The target is an archaeal DUF5659 domain-containing protein, possibly just one domain of it.

Target sequence: MRKIFMKNKKKQVAISDFYLAAFLRAKGFRLLKVEWDKNNPHRAFFVFEDKEGRESLIENFLFGKAKIEPKSFISAIKELKQLLHSNL

Starting antibody Fv, numbered sequentially along each chain: VH: EVQLVESGGGLVRPGRSLRLSCTVSGFSISFLDMSWVRQAPGKGLEWISFILWQSDGGTKEYAASVKGRFTISRDDSKNIAYLQMNSLKTEDTAVYYCTRRVTLRTDKSRSVLTAVWGQGTTVTVSS VL: DIQMTQSPSSLSASVGDRVTITCRTSQDIGNGLAWYQQKPGKAPKLLIFDASTRKTGVPSRFSGSGSGTVFTLTISSLQPEDFAAYYCQQTYSDLTTFGQGTRLEIK

Predicted starting complex, target first:
């Protein structure tokens, strides 16, 4: 007997830009893991569960005037730095 | 917002050297991936170099046309990226843009965005 | 290196025309393609990334499509400010490359 499980695959976005990753984290994106590039082992990717509005947030951060609560951004920066220094 | 301003272009003779600067405002260069793209007169765009933000592994890559002659670097204390251009050739005549590089991957795609462009600085290599 | 070939190399069109520019790649790059507009004396401007995602503020008359090895930029009703050079860029590889460009001129 064969069971067919229909499971929603979580959409993911991986970001190598540190400040953009911290911005998305501070905006409430769930951080799933840190991956290291197979072809460049010093390059980290911050892997987030993707959600609606990601493109607009990225563009506002890169090209526009993004707004963020300062303590949330500082906390995200510290979290990501700690993850980079830990050998998970 | 991130702004990039190139400087240091000019007229130089073949075989000489020139250093371009890219002054970054808005963010600390310490955590930015940076690249250089050039455009010869009447020609298309050519990516020439990148440098990644991670300082101990700040990987640098070069297009074959400039490898061995050009060196990308940065000075985090001044918030400046550099392109050292040695052994210049007439073929290096171009407008040089510094750019901010951002890498994204989704379950459907991989994107290496050239997210922000400077205004460019002109290098003319002529006898 | 991933080679990028644009067609046509140049194109004359009138205001109101529909124009299509094609970018072909030497290997499958999924959706890893961007389109840029460049006016004389200016830096290129990003129009579209991930093959079909329009950058905020880019008019809806610009659209991108395709995946794999063939991609198109379409301008559905050409405006006077659209006369420029257009470039595709593969964004799949760390060693990113550009198409040779398409010059769109007023007829």

All the structures and binding effects here are computed, and nothing has been measured.

VH R100S is predicted to be deleterious. The arginine, in CDR-H3, forms a salt bridge with target D17, which a short, uncharged serine cannot replace. The mutant has no reliable modelled pose, so the lost charge pair is a likely cause but cannot be confirmed from its contacts.

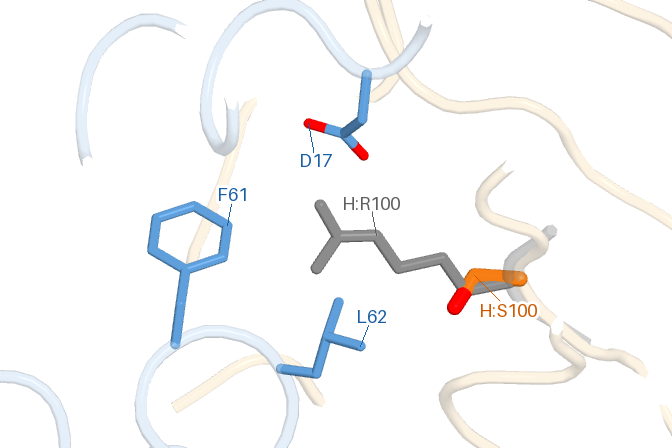
VH R100S beside target D17, F61 and L62, with the old side chain in gray, the new one in orange and target residues in blue. In every panel, a dashed line is a polar contact in that particular model; the text counts only contacts that most of the models share.

VH W53V+R100V is a far poorer predicted binder than the starting design, which is still the current lead. Besides the salt bridge, it gives up a CDR-H2 tryptophan that hydrogen-bonds to the backbone of target S16 and rests against F18 and L84. Valine has neither the reach nor the polar group for either job. The pose is again uncertain, and the blame cannot be divided between the swaps.

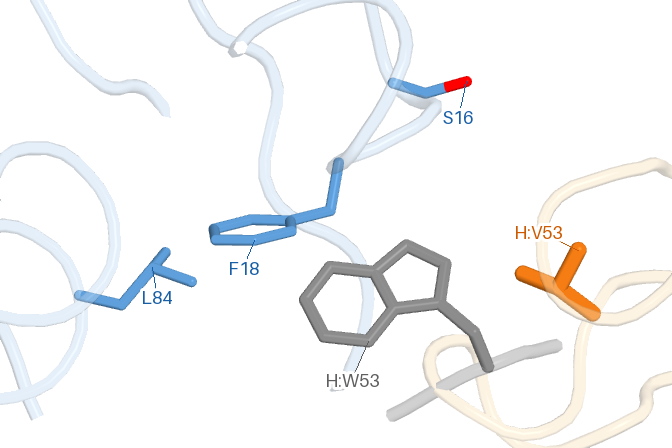
VH W53V with target S16, F18 and L84.

With VH G57D+L104I, the Fv is a better predicted binder. VH 57, in CDR-H2, makes no lasting target contact as either residue, and in CDR-H3 isoleucine sits against target I15 and I58 just as leucine did. Nearby, VH Q54 moves its hydrogen bond from the backbone of target H42 to that of A44, and VH S55 settles against H42. These shifts don't clearly explain the gain, and neither swap can claim it alone. Both go forward in the current lead.

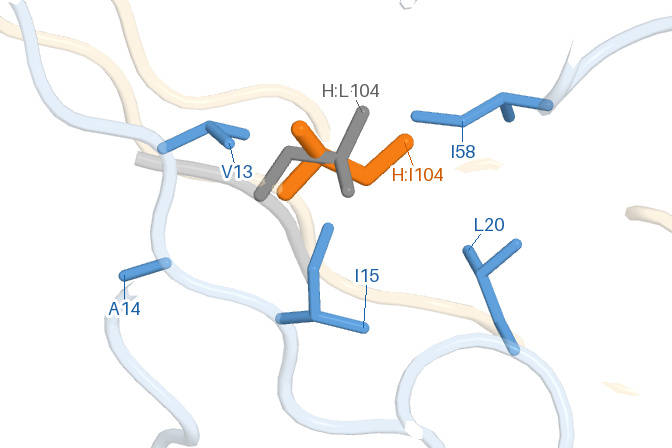
VH L104I among target V13, A14, I15, L20 and I58.

VH F27V makes a poorer predicted binder. In the current lead this CDR-H1 phenylalanine touches both Y19 and F61 of the target. Valine keeps only Y19, and VH L32 loses its own contact with that tyrosine. A large ring seems necessary to span the two aromatics.

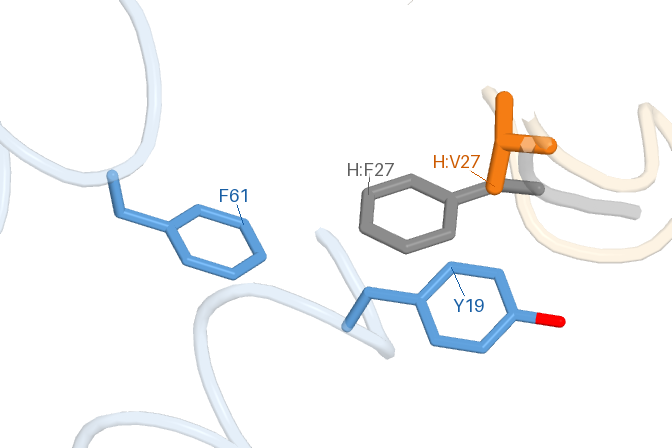
VH F27V next to target Y19 and F61.

VH L52S is predicted to be neutral. The CDR-H2 leucine lies along target R43, which serine hardly reaches. VH F50 picks up a contact with that arginine, perhaps compensating, while CDR-H1 loses some packing. Leucine stays, though it looks dispensable.

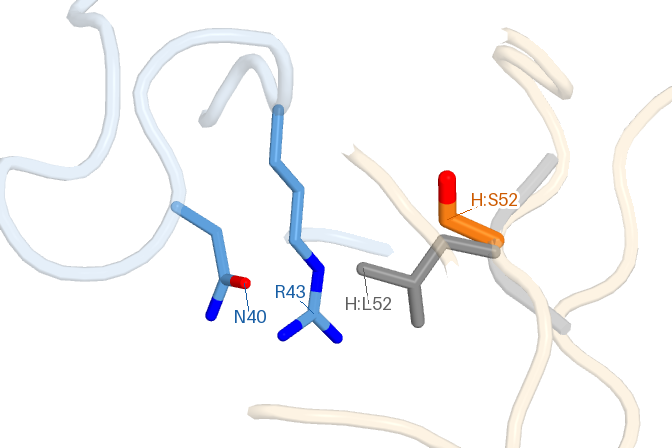
VH L52S near target N40 and R43.

VH S55L also leaves predicted binding about where it was. Serine touches only target H42, whereas leucine reaches W36, L84 and L88 and forms a backbone hydrogen bond with H42. However, VH W53 comes off target F18 and VH Q54 loses its bond to A44. The new hydrophobic contacts may simply be traded for old ones, and the swap is not kept.

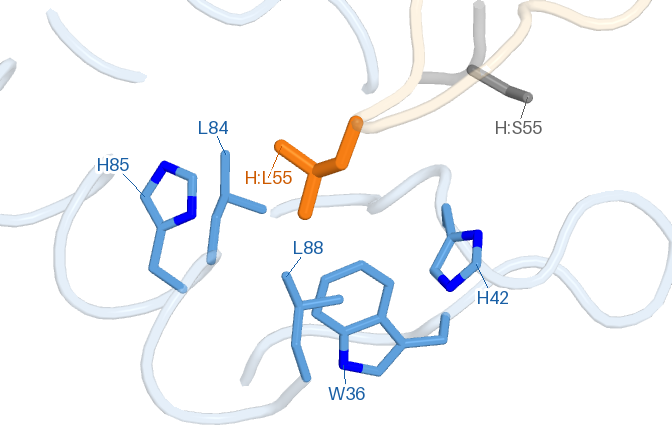
VH S55L with target W36, H42, L84, H85 and L88, the old binder overlaid on the new pose.

The swap VH D33Y is predicted to be deleterious. This CDR-H1 aspartate pairs with target R43 in the starting design, although in the current lead it only grazes S16. Tyrosine packs against both and hydrogen-bonds to the backbone of target A44, but VH Q54 loses R43 and VH T59 loses N40. The bulky ring may displace CDR-H2, and it also removes a negative charge near a target arginine.

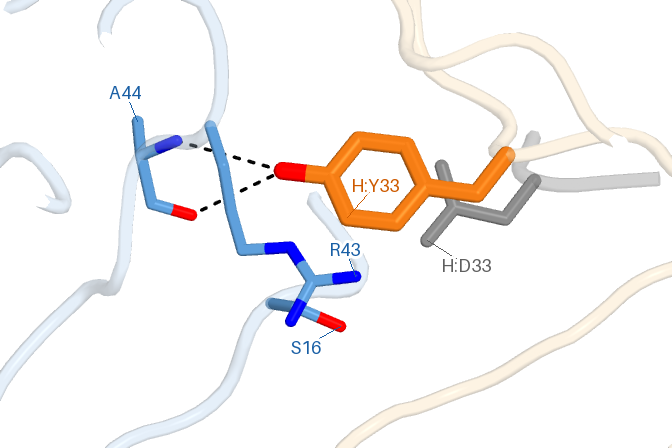
VH D33Y with target S16, R43 and A44.

For VH Q54H, the predicted effect is neutral. Glutamine leans on target R43 and bonds to the A44 backbone. Histidine instead packs against target H42 and bonds to its backbone, while VH S55 loses touch with H42. One polar arrangement appears about as good as the other, so the current lead stands.

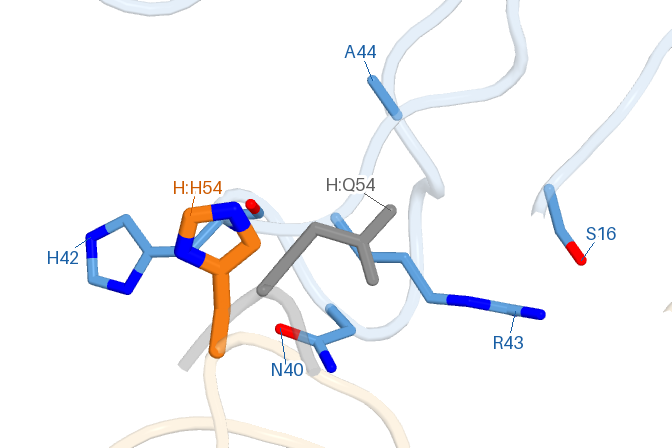
VH Q54H beside target S16, N40, H42, R43 and A44.

VH T59N+A115M is a poorer predicted binder. In CDR-H2, asparagine loses the hydrogen bond and packing that threonine had with target N40. At the base of CDR-H3, methionine adds target F63 to the L62 contact alanine already made, yet VH F27 and L32 lose contacts with target F61 and Y19. The missing bond or crowding by methionine could be responsible.

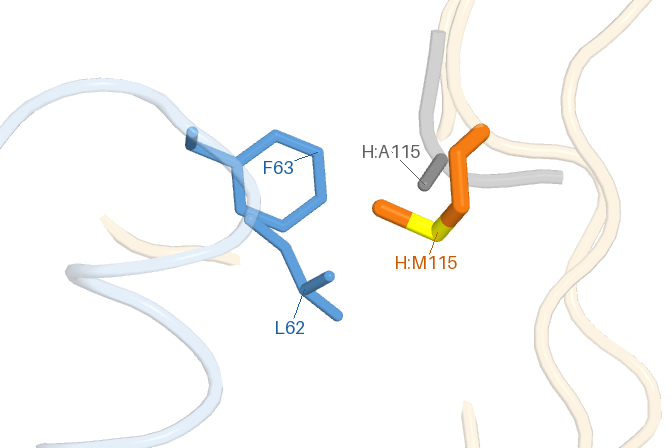
VH A115M against target L62 and F63.

VH Q54G is predicted to be beneficial. Glycine gives up the packing on target R43 and the bond to A44, and only brushes H42 and R43. Its neighbor VH W53 leaves target F18 and now lies against R43 and A44, while VH F31 gains target L84. Since glutamine and histidine perform alike, the advantage may come from extra room or backbone freedom that lets the larger residues settle. This mutant becomes the current lead.

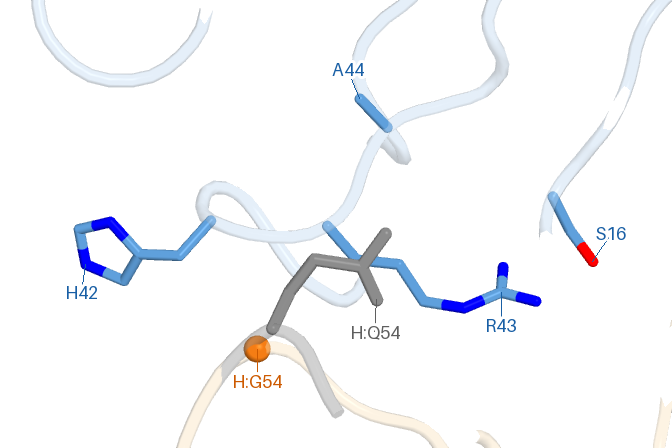
VH Q54G with target S16, H42, R43 and A44.

VH R110Q makes no real difference to predicted binding. Neither side chain at this CDR-H3 position holds a steady contact with the target, so the charge seems to matter little. The hydrogen bonding to target N40 passes from VH T59 to the VH W53 backbone without apparent cost. Arginine is retained.

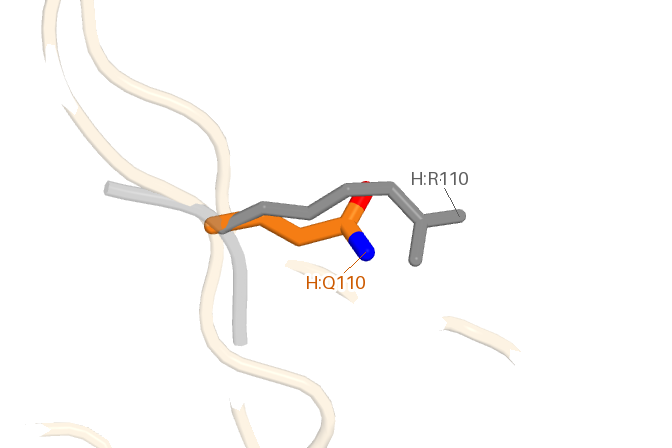
VH R110Q, with no target residue close enough to draw.

Combining VH I104L+A115V gives a poorer predicted binder. The restored leucine touches target I15 and I58, as isoleucine does. Valine keeps target F63 but loses L62, both of which alanine reaches in the current lead, and VH T59 lets go of target N40. The result fits a preference for isoleucine at VH 104, for alanine at VH 115, or both.

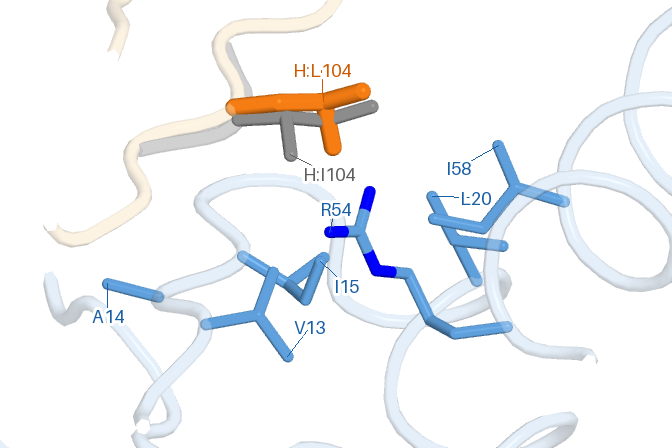
VH I104L among target V13, A14, I15, L20, R54 and I58.

On its own, VH A115E is predicted to be deleterious. Glutamate also keeps target F63 and loses L62, and VH S28 and L32 lose their contacts with target Y19. A charge is a poor match for this hydrophobic patch. Methionine and valine appeared in poorer mutants too, so size may count as well, though those came with second swaps.

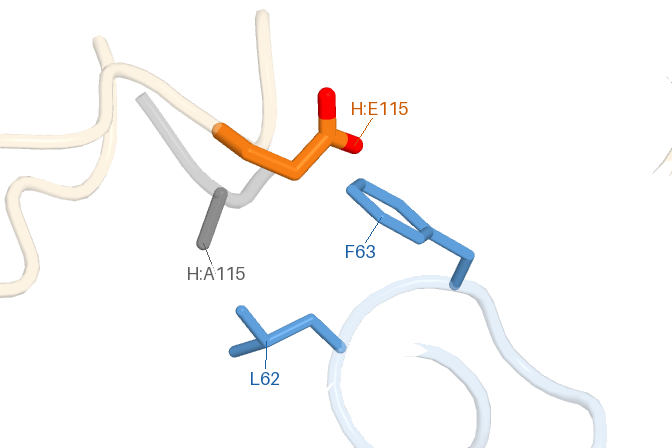
VH A115E beside target L62 and F63.

VH V102D is a much poorer predicted binder. The CDR-H3 valine nestles against target D17 and L62. Aspartate loses that packing and puts a negative charge next to D17, the salt-bridge partner of VH R100. CDR-H1 also sheds contacts with target Y19 and L84. Repulsion together with lost hydrophobic contact probably explains the size of the drop.

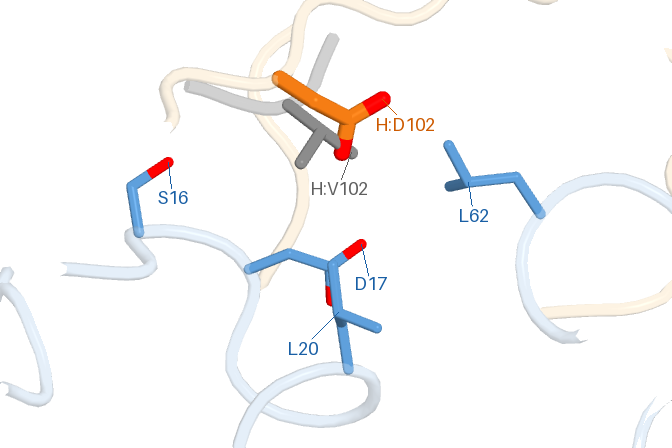
VH V102D with target S16, D17, L20 and L62.

The pair VH F27V+S28N is predicted to be deleterious. Asparagine preserves the backbone hydrogen bond that serine makes to target Y19 and adds some packing there, but valine again falls short of target F61. Extra contact with Y19 does not appear to make up for the missing ring.

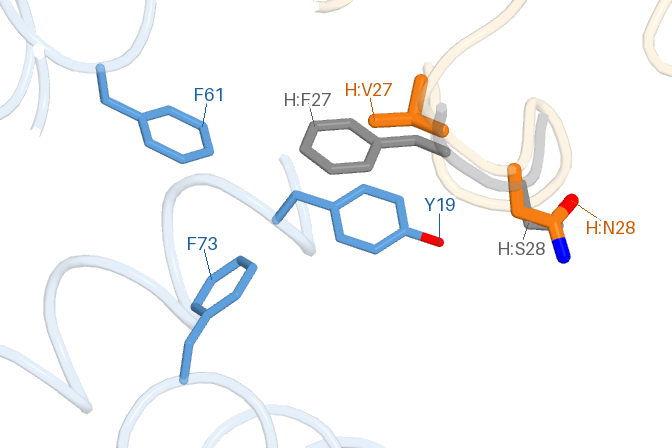
VH F27V+S28N near target Y19, F61 and F73.

VH F27R likewise yields a poorer predicted binder. Arginine is long, yet it too touches target Y19 and misses F61, and VH S28 and L32 come away from Y19. Taken with the valine results, this suggests the site needs a broad hydrophobic face and that length alone is not enough.

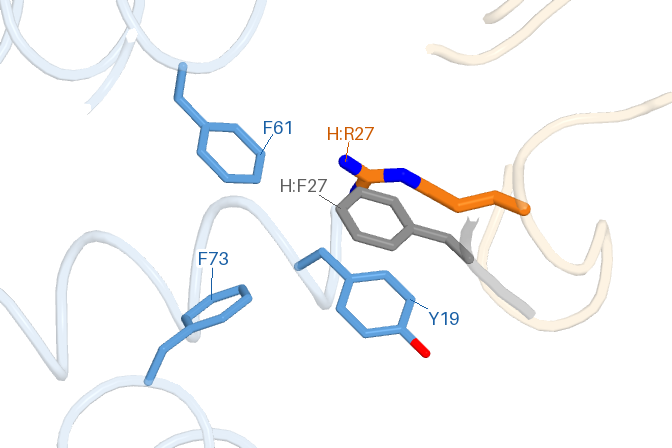
VH F27R near target Y19, F61 and F73.

VH F31I is predicted to be strongly deleterious. This CDR-H1 phenylalanine contacts target F18, Y19, K81 and L84. Isoleucine holds on to the two aromatics but no longer reaches K81 or L84. Both side chains are hydrophobic, so the loss probably comes down to the ring's size and flat shape.

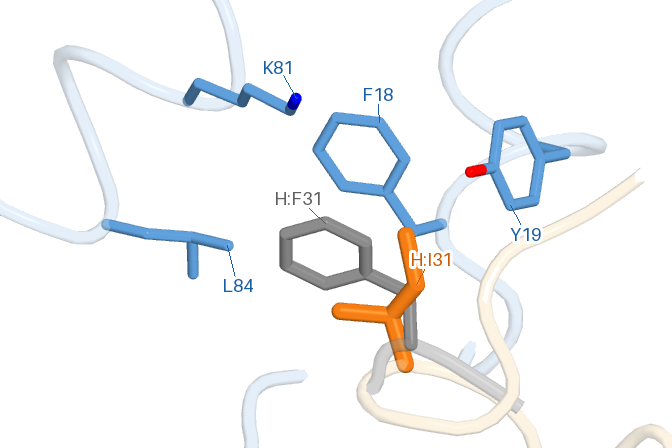
VH F31I with target F18, Y19, K81 and L84.

VH R101F + VL L95R is a better predicted binder. In CDR-H3, the old arginine sits close to target R43, and phenylalanine removes that like-charge pairing without making a steady contact of its own. VL 95, in CDR-L3, has no steady target contact before or after. Relief of repulsion is a plausible explanation, but the swaps are not tested separately. Both are kept.

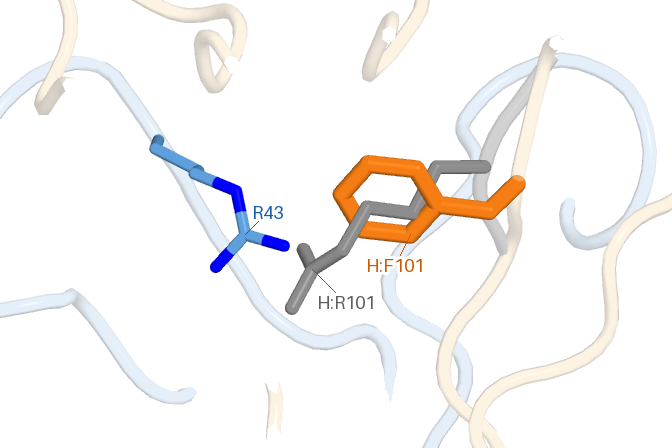
VH R101F near target R43.

That mutant is the best design overall and a far better predicted binder than the start, with a confidently modelled interface. It carries VH Q54G+G57D+R101F+L104I and VL L95R.

Its sequence: VH: EVQLVESGGGLVRPGRSLRLSCTVSGFSISFLDMSWVRQAPGKGLEWISFILWGSDDGTKEYAASVKGRFTISRDDSKNIAYLQMNSLKTEDTAVYYCTRFVTIRTDKSRSVLTAVWGQGTTVTVSS VL: DIQMTQSPSSLSASVGDRVTITCRTSQDIGNGLAWYQQKPGKAPKLLIFDASTRKTGVPSRFSGSGSGTVFTLTISSLQPEDFAAYYCQQTYSDRTTFGQGTRLEIK

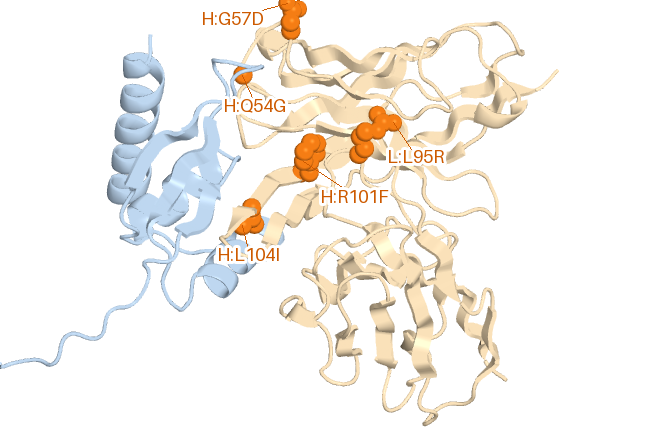
The whole final complex, with the target in pale blue, the binder in pale orange and side chains that differ from the start as orange spheres.

For this target, the predictions favor aromatic rings in CDR-H1: VH F31 against target F18, Y19, K81 and L84, and VH F27 spanning Y19 and F61. In CDR-H3 they favor a positive VH R100 paired with target D17, a nonpolar VH V102 against D17 and L62, an aliphatic VH 104 against I15 and I58, and a small VH A115 beside L62. The best model also has backbone hydrogen bonds from VH T103 and R105 to target S16 and A14, a salt bridge from VH R105 to E35, VL L46 and K55 on F63, and VL T56 bonded to E59, though no swap probes these.

Around target R43, the predictions favor an acidic VH D33, a glycine at VH 54 beside a retained W53, and possibly no positive charge at VH 101. VH 52, 55 and 110 tolerate the swaps tried. They argue against replacing the CDR-H1 rings with smaller or charged side chains, placing an acid at VH 102 or 115, dropping the arginine at VH 100, or adding bulk at VH 33 just to gain contacts.